# Designing a nanobody against a DUF86 domain-containing protein

Target, from Acetobacteraceae: MGRRGTRERLEDIRAAAEDALAFAGELDEAAFAVLAETDRRTYRALKNALAEIGEAVKLLPPDLLGRHPGVDWRGWAGLRDLVSHQYFSLELPRLRPAVADELPFLLAAVRAELGDATHEA

Starting nanobody, numbered sequentially: EVQLVESGGGLVQAGGSLRLSCAASGSDYIFKDARWYRQAPGKQRELVASITTFGTTDYVDSVKGRFTISRDNAENTLYLQMNSLKPEDTAVYYCWDKLSGPSSEEYWGQGTQVTVSS

Predicted structure:
Amino acid sequence: MGRRGTRERLEDIRAAAEDALAFAGELDEAAFAVLAETDRRTYRALKNALAEIGEAVKLLPPDLLGRHPGVDWRGWAGLRDLVSHQYFSLELPRLRPAVADELPFLLAAVRAELGDATHEA
Amino acid sequence: EVQLVESGGGLVQAGGSLRLSCAASGSDYIFKDARWYRQAPGKQRELVASITTFGTTDYVDSVKGRFTISRDNAENTLYLQMNSLKPEDTAVYYCWDKLSGPSSEEYWGQGTQVTVSS
Repeated sequence: MGRRGTRERLEDIRAAAEDALAFAGELDEAAFAVLAETDRRTYRALKNALAEIGEAVKLLPPDLLGRHPGVDWRGWAGLRDLVSHQYFSLELPRLRPAVADELPFLLAAVRAELGDATHEA
Repeated sequence: EVQLVESGGGLVQAGGSLRLSCAASGSDYIFKDARWYRQAPGKQRELVASITTFGTTDYVDSVKGRFTISRDNAENTLYLQMNSLKPEDTAVYYCWDKLSGPSSEEYWGQGTQVTVSS
């Protein structure tokens, strides 16, 4: 497990998580539930972002994951398989709270590991 | 203070079904990374089923195809549907949840007995 690989995976997760948060943060529950039918571009972009997070999280070292026990790492790691499910569009309403509520915790952990979690007033 | 309370256990004949429930005592509790464990007499507690924040499920091999973990966001309740029960499923069943956040908070239920007779 290479050190360069870990930083690159963290950067991939940050970018994909920021994209997913932006997409989810603009939609109310009803719009989110029917996204696959009403806005295919955003739907595909969200699926891709979630899949990228899942793939990259699978490659993170266990010690890193253990430093952030408040993140549902197993859930994130499973997203690649979840978004590939034949009926994923029907599962999307269940995902909205998790995407919206859990992304900040993922981002905080990833930013802390990258050393760039800085807040300026 | 949050308490997880299991219910739905009992005595059932082999081949039968039970549905276990786990409810949180707090009104605003939401299950996140939730699991069912079981412990048979003289054995170590073992993971039975888990469901992640995103709904991804996993099961120990001995229950695959027979047990289904689920949750109801509106009722803040975790379930374990147990079908085709076998005597070897006899155990005390515990729910467990781990909350997301800056620090990990883990909660255990007190357990509910499941007894499967021939």

All structures and binding effects here are computed predictions, not measurements.

## T52I+F54K+K98Y

Problem: In the binder's CDR2, Thr52 rests on target Arg74 and Gly75, while Phe54 nestles among target Gly75, Trp76, Leu79, Leu95, Ala98, Val99 and Glu102. CDR3's Lys98 meets target Pro69. Is T52I+F54K+K98Y helpful or harmful?

Solution: Very harmful, the prediction says. No reliable pose emerges. Putting charged lysine into a largely hydrophobic pocket is a likely cause.

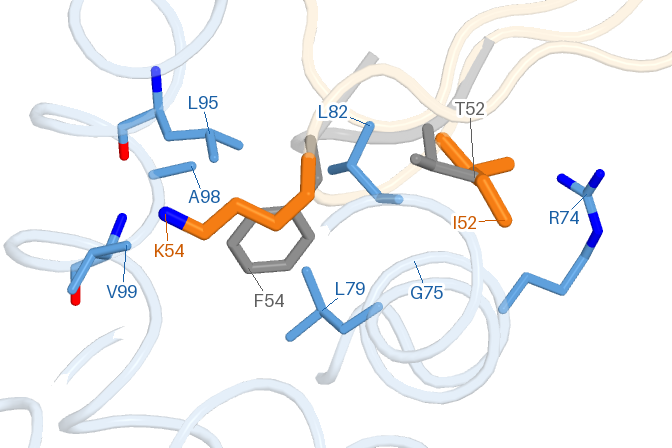
F54K and T52I overlaid on the earlier pose near target Arg74, Gly75 and Leu79, with old side chains gray, new ones orange and target residues blue. Dashes in these pictures mark polar contacts in a single prediction; a bond that most other predictions lack is treated as absent in the text.

## T56I+L99Q+E106I

Problem: CDR2's Thr56 grazes target Gly78 and Leu82; CDR3's Leu99 and Glu106 make no lasting contact. Does T56I+L99Q+E106I push affinity up or down?

Solution: Predicted affinity goes sharply up, and this becomes the working design. Ile56 settles against target Gly78, whose lack of a side chain may leave room for a hydrophobic neighbor. Gln99 and Ile106 make no stable contact, but could contribute indirectly.

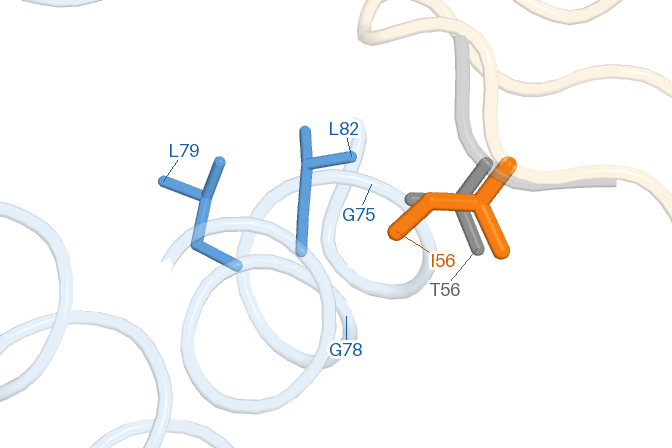
T56I beside target Gly75, Gly78, Leu79 and Leu82.

## D33K+R35Y+S100T

Problem: In CDR1, Asp33 lies near target Asp72 and salt-bridges target Arg74, which Arg35 also approaches. CDR3's Ser100 hydrogen-bonds to target Glu102 and touches Phe105. Does D33K+R35Y+S100T improve recognition?

Solution: No, predicted recognition worsens greatly. Binder Lys33 and Asp58 pair with target Asp72 and Arg74 respectively, Tyr35 makes no lasting contact, and Thr100 keeps the Glu102 bond. However, Thr100 leaves Phe105, and binder Ser50 and Gly101 lose hydrogen bonds, perhaps outweighing the better charge matching.

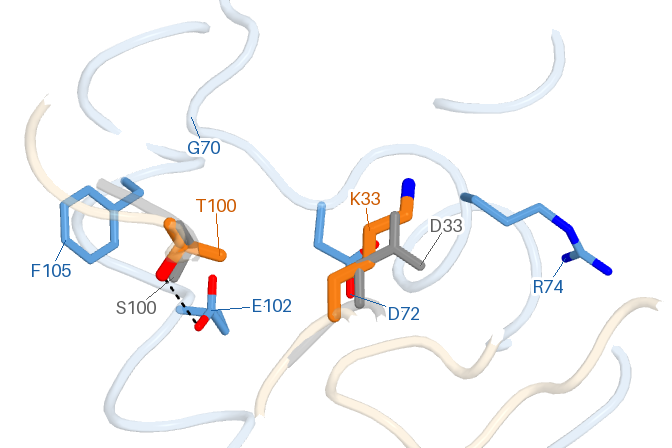
S100T and D33K with target Asp72, Arg74, Glu102 and Phe105.

## D33R+T53D+G101N

Problem: Binder Asp33 pairs with target Arg74. CDR2's Thr53 hydrogen-bonds to target Asp72 and touches Glu102, and CDR3's Gly101 bonds backbone to backbone with target Gly70. Would D33R+T53D+G101N strengthen binding?

Solution: No, modelled binding weakens. Arg33 bonds to the target's Gly70 backbone, but Asn101 loses that bond and only brushes Phe105. Asp53 sits near target Asp101 and Glu102, probably causing repulsion.

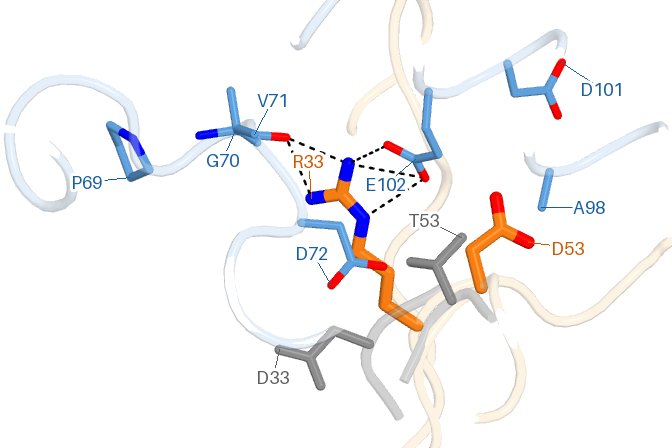
T53D and D33R with target Gly70, Asp72, Asp101 and Glu102.

## I51T+F54R

Problem: CDR2's Ile51 skims target Arg74, and Phe54 fills the hydrophobic pocket. What does I51T+F54R do to affinity?

Solution: It lowers predicted affinity steeply, leaving no dependable pose. Arginine, like lysine, is probably costly to bury among leucines and valine.

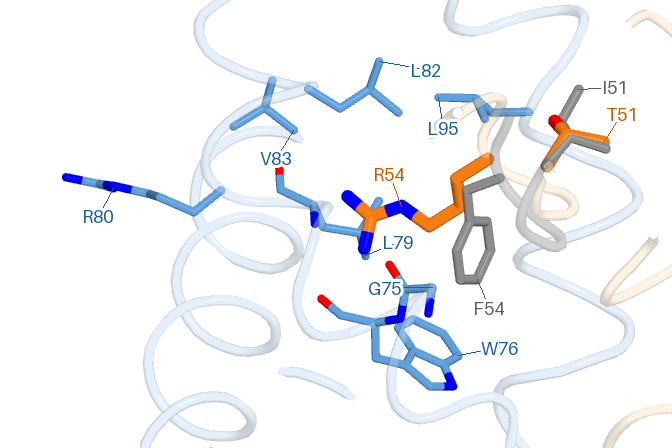
F54R and I51T overlaid on the earlier pose near target Trp76, Leu79 and Leu95.

## S50I+T53E+S104N

Problem: In CDR2, Ser50 and Thr53 hydrogen-bond to target Arg74 and Asp72 respectively. CDR3's Ser104 grazes target Pro69 and Gly70. Does S50I+T53E+S104N help or harm the complex?

Solution: The predicted harm is large, with no trustworthy pose. Isoleucine cannot make serine's side-chain hydrogen bond, and Glu53 would bring negative charge between target Asp72 and Glu102.

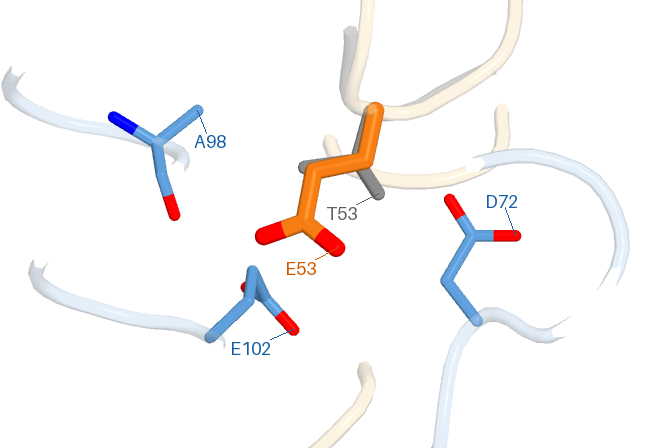
T53E overlaid on the earlier pose near target Asp72, Ala98 and Glu102.

## I56D+S100H+S104K

Problem: Binder Ile56 lies against target Gly78, Ser100 engages Glu102 and Phe105, and Ser104 brushes Pro69 and Gly70. Which way does I56D+S100H+S104K move affinity?

Solution: Down, by prediction. His100 meets target Asp72 instead of Glu102, and Lys104 touches Gly70. Asp56 trades hydrophobic contact for likely repulsion from target Asp81, while binder Thr53 and Lys98 lose backbone hydrogen bonds.

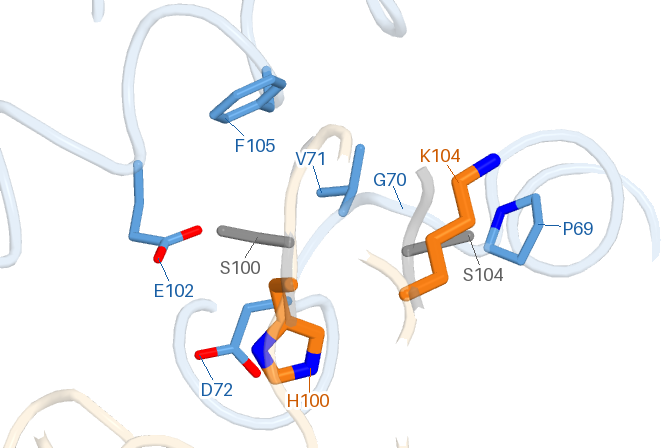
S100H and S104K with target Gly70, Asp72, Glu102 and Phe105.

## F54H+I56L+G101S

Problem: Binder Phe54 occupies the pocket, Ile56 covers target Gly78, and Gly101 bonds to Gly70. Is the target better recognized with F54H+I56L+G101S?

Solution: No, computed recognition is far poorer, and no pose is convincing. Histidine keeps a ring but is smaller and more polar, which may suit the pocket badly.

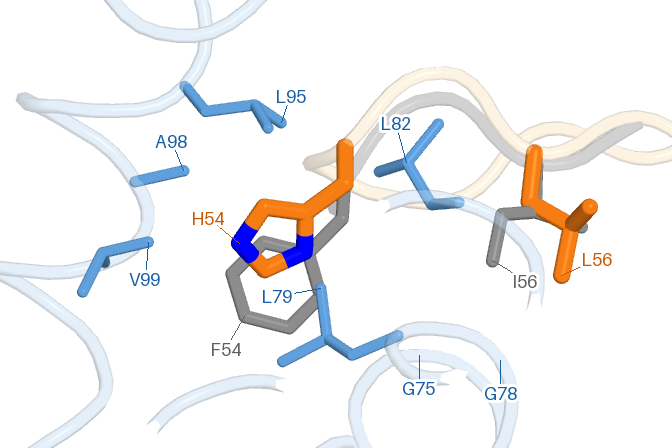
F54H and I56L overlaid on the earlier pose near target Gly78, Leu79 and Leu95.

## D33Y+I56N+G101V

Problem: Binder Asp33, Ile56 and Gly101 contact target Arg74, Gly78 and Gly70 respectively. If the binder carried D33Y+I56N+G101V, would it bind more tightly?

Solution: No, predicted binding is much weaker, without a reliable pose. Tyrosine cannot form the salt bridge, asparagine is polar, and valine restricts the backbone; any could matter.

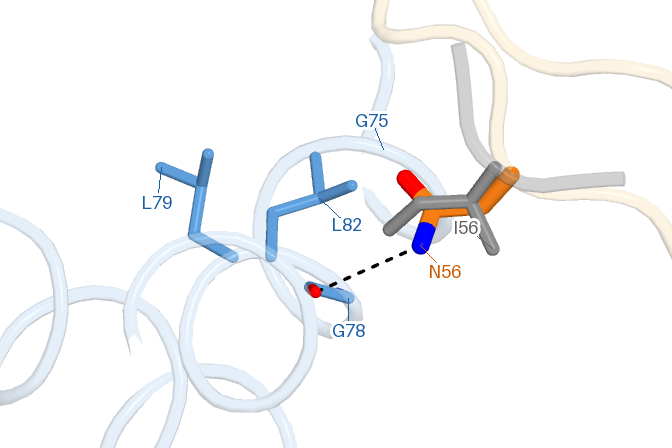
I56N beside target Gly75, Gly78, Leu79 and Leu82.

## F54Y+I56S

Problem: Binder Phe54 reaches target Trp76 and Val99 in the pocket, with Ile56 nearby on Gly78. How does F54Y+I56S affect affinity?

Solution: It lowers the predicted affinity. Tyr54 gains target Leu82 but loses Trp76, Val99 and Glu102, suggesting that its hydroxyl displaces the ring. Ser56 only skims Gly78, and binder Thr53 loses some of its hold on target Asp72 and Glu102.

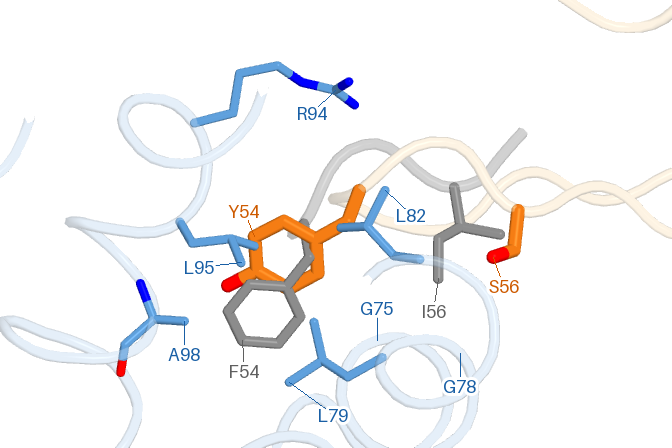
F54Y and I56S with target Gly78, Leu79, Leu82 and Leu95.

## S100W+G101L+S104P

Problem: In CDR3, Ser100 bonds to target Glu102, Gly101 bonds to Gly70, and Ser104 grazes Pro69. Is S100W+G101L+S104P harmful or helpful?

Solution: It is predicted to be very harmful, and no dependable pose is found. Two bulky side chains and a rigid proline may distort this closely fitting loop.

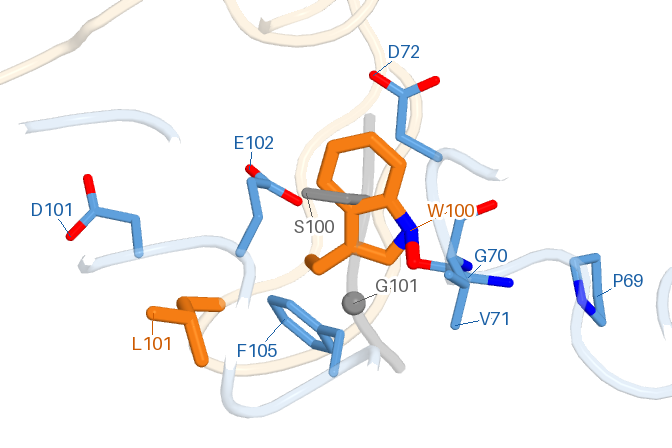
S100W and G101L overlaid on the earlier pose near target Gly70, Glu102 and Phe105.

## K32H+F54L+G101D

Problem: CDR1's Lys32 salt-bridges target Glu102, Phe54 sits in the pocket, and Gly101 meets target Gly70. Does K32H+F54L+G101D send affinity up or down?

Solution: Far down in the prediction, with no credible pose. Mostly neutral histidine would weaken the charge pairing, leucine may underfill the pocket, and aspartate adds negative charge near an acidic surface.

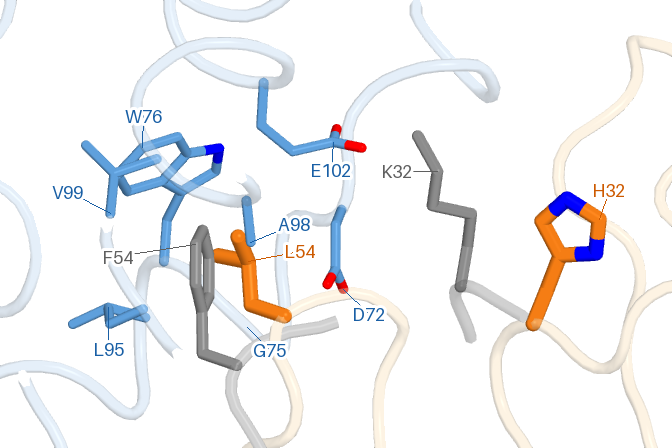
F54L and K32H overlaid on the earlier pose near target Trp76, Val99 and Glu102.

## K32R+T52D+S100V

Problem: Binder Lys32 and Ser100 both engage target Glu102, while Thr52 rests on Arg74 and Gly75. Does K32R+T52D+S100V confer better recognition?

Solution: No, predicted recognition deteriorates badly, and the pose is unresolved. Arginine preserves the charge, but valine lacks serine's hydroxyl, and Asp52 might be repelled by target Asp72.

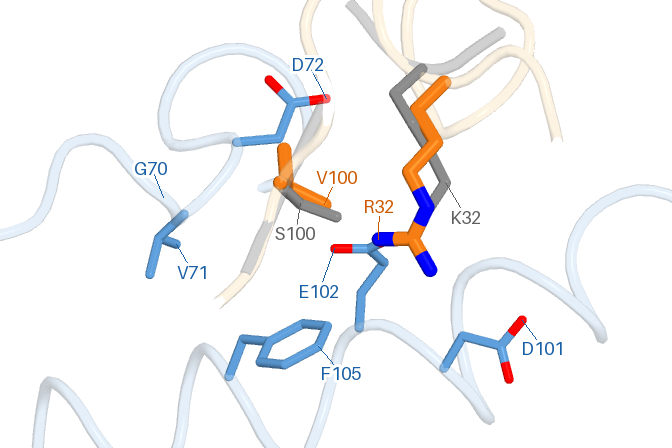
S100V and K32R overlaid on the earlier pose near target Asp101, Glu102 and Phe105.

## T52N+T53N+P102N

Problem: Binder Thr52 touches target Arg74 and Gly75, Thr53 bonds to Asp72, and CDR3's Pro102 leans on Phe105. Would binding get stronger with T52N+T53N+P102N?

Solution: No, it is expected to weaken. Asn52 bonds to target Asp72 and Asn53 to Glu102, while Asn102 loses Phe105. Binder Lys32 switches from target Glu102 to Asp101. The new bonds apparently fail to repay the lost contacts.

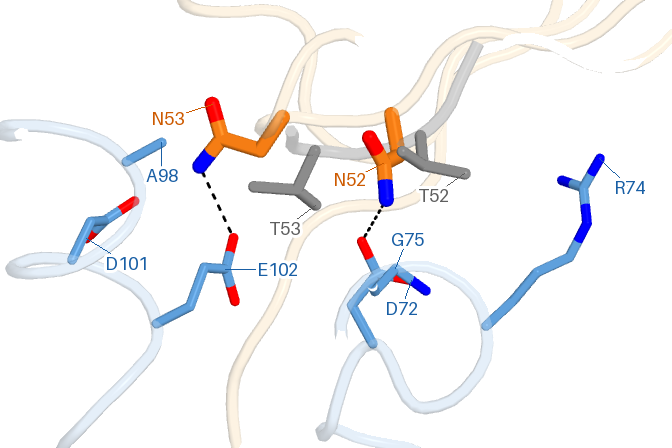
T53N and T52N with target Asp72, Arg74, Gly75 and Glu102.

## T53S+K98R

Problem: Binder Thr53 bonds to target Asp72 and touches both it and Glu102; Lys98 bonds to the target's Pro69 backbone. What does T53S+K98R do to affinity?

Solution: It raises predicted affinity, and both changes join the working design. Ser53 keeps the Asp72 hydrogen bonds, and Arg98 rests on Pro69. Binder Lys32 adds a salt bridge to target Asp101, and Ile56 reaches Gly75. Shedding a methyl while keeping the hydroxyl may let CDR2 seat better, though Arg98 could also be responsible.

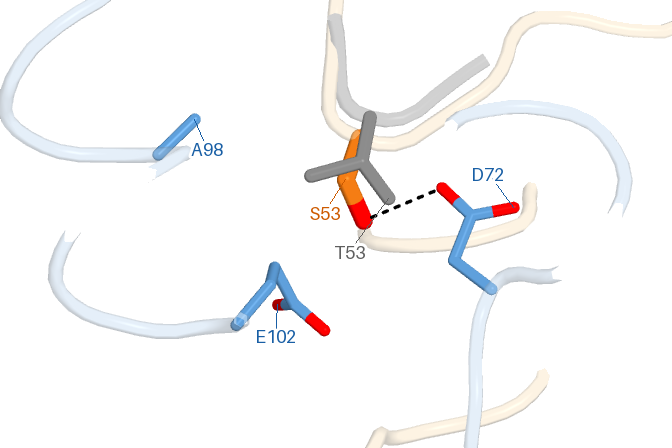
T53S with target Asp72, Ala98 and Glu102.

## Y29F+S50R+S104A

Problem: CDR1's Tyr29 has no lasting contact, Ser50 bonds to target Arg74, and Ser104 touches Pro69. Does Y29F+S50R+S104A harm or help the complex?

Solution: It helps in the prediction, and becomes the working design. Phe29 stays off the target, Ala104 still touches Pro69, and Arg50 lies against Arg74. Binder Asp58 now salt-bridges that arginine, perhaps offsetting the like charges, and Ser53 gains a bond to target Glu102. No single change can be credited.

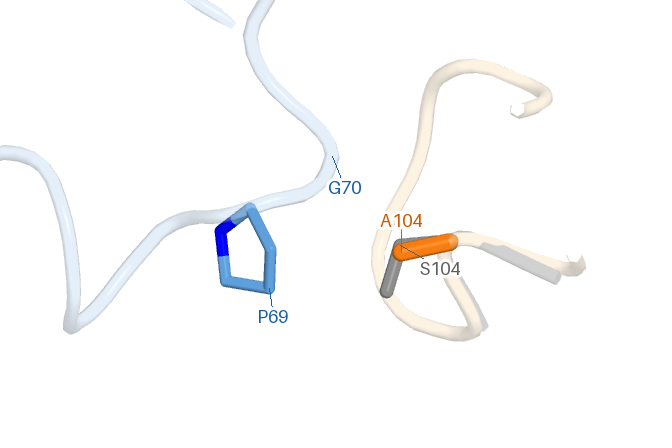
S104A beside target Pro69 and Gly70.

## Y29F+S50R+T53S+T56I+K98R+L99Q+S104A+E106I

The best design carries these changes and is predicted to bind far better than the start, with a confidently modelled interface.

Final sequence: EVQLVESGGGLVQAGGSLRLSCAASGSDFIFKDARWYRQAPGKQRELVARITSFGITDYVDSVKGRFTISRDNAENTLYLQMNSLKPEDTAVYYCWDRQSGPSAEIYWGQGTQVTVSS

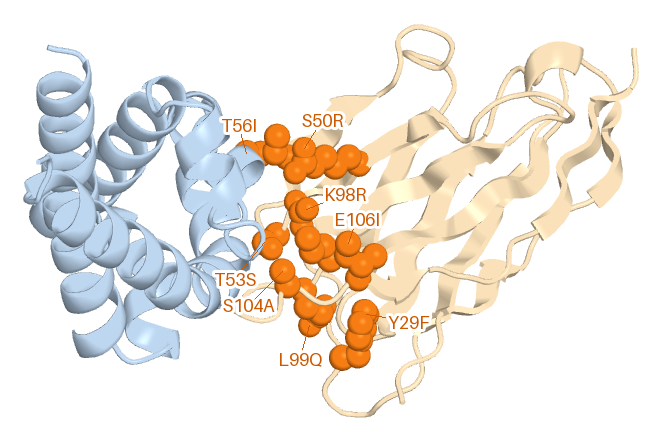
The final complex, with the target pale blue, the binder pale orange and changed side chains as orange spheres.

## What this target wants

Because changes came in groups, these preferences are inferences. The predictions favor phenylalanine at binder position 54, in the pocket lined by target Trp76, Leu79, Leu95, Ala98 and Val99, with isoleucine at 56 over Gly75 and Gly78. Every design replacing either residue fares worse.

Around the target's acidic Asp72, Asp101 and Glu102, they favor lysine at binder position 32 and small hydroxyl-bearing serines at 53 and 100. Target Arg74 is met by binder Thr52, Arg50 and the complementary Asp58. In CDR3, Gly101 supplies a backbone bond to target Gly70, Pro102 covers Phe105, and Arg98 and small Ala104 meet Pro69.

The predictions argue against charged or polar groups in the pocket, acids at binder position 53, polar residues at 56, and anything larger at 100 or 101. They also caution against making Asp33 positive merely because it lies near target Asp72.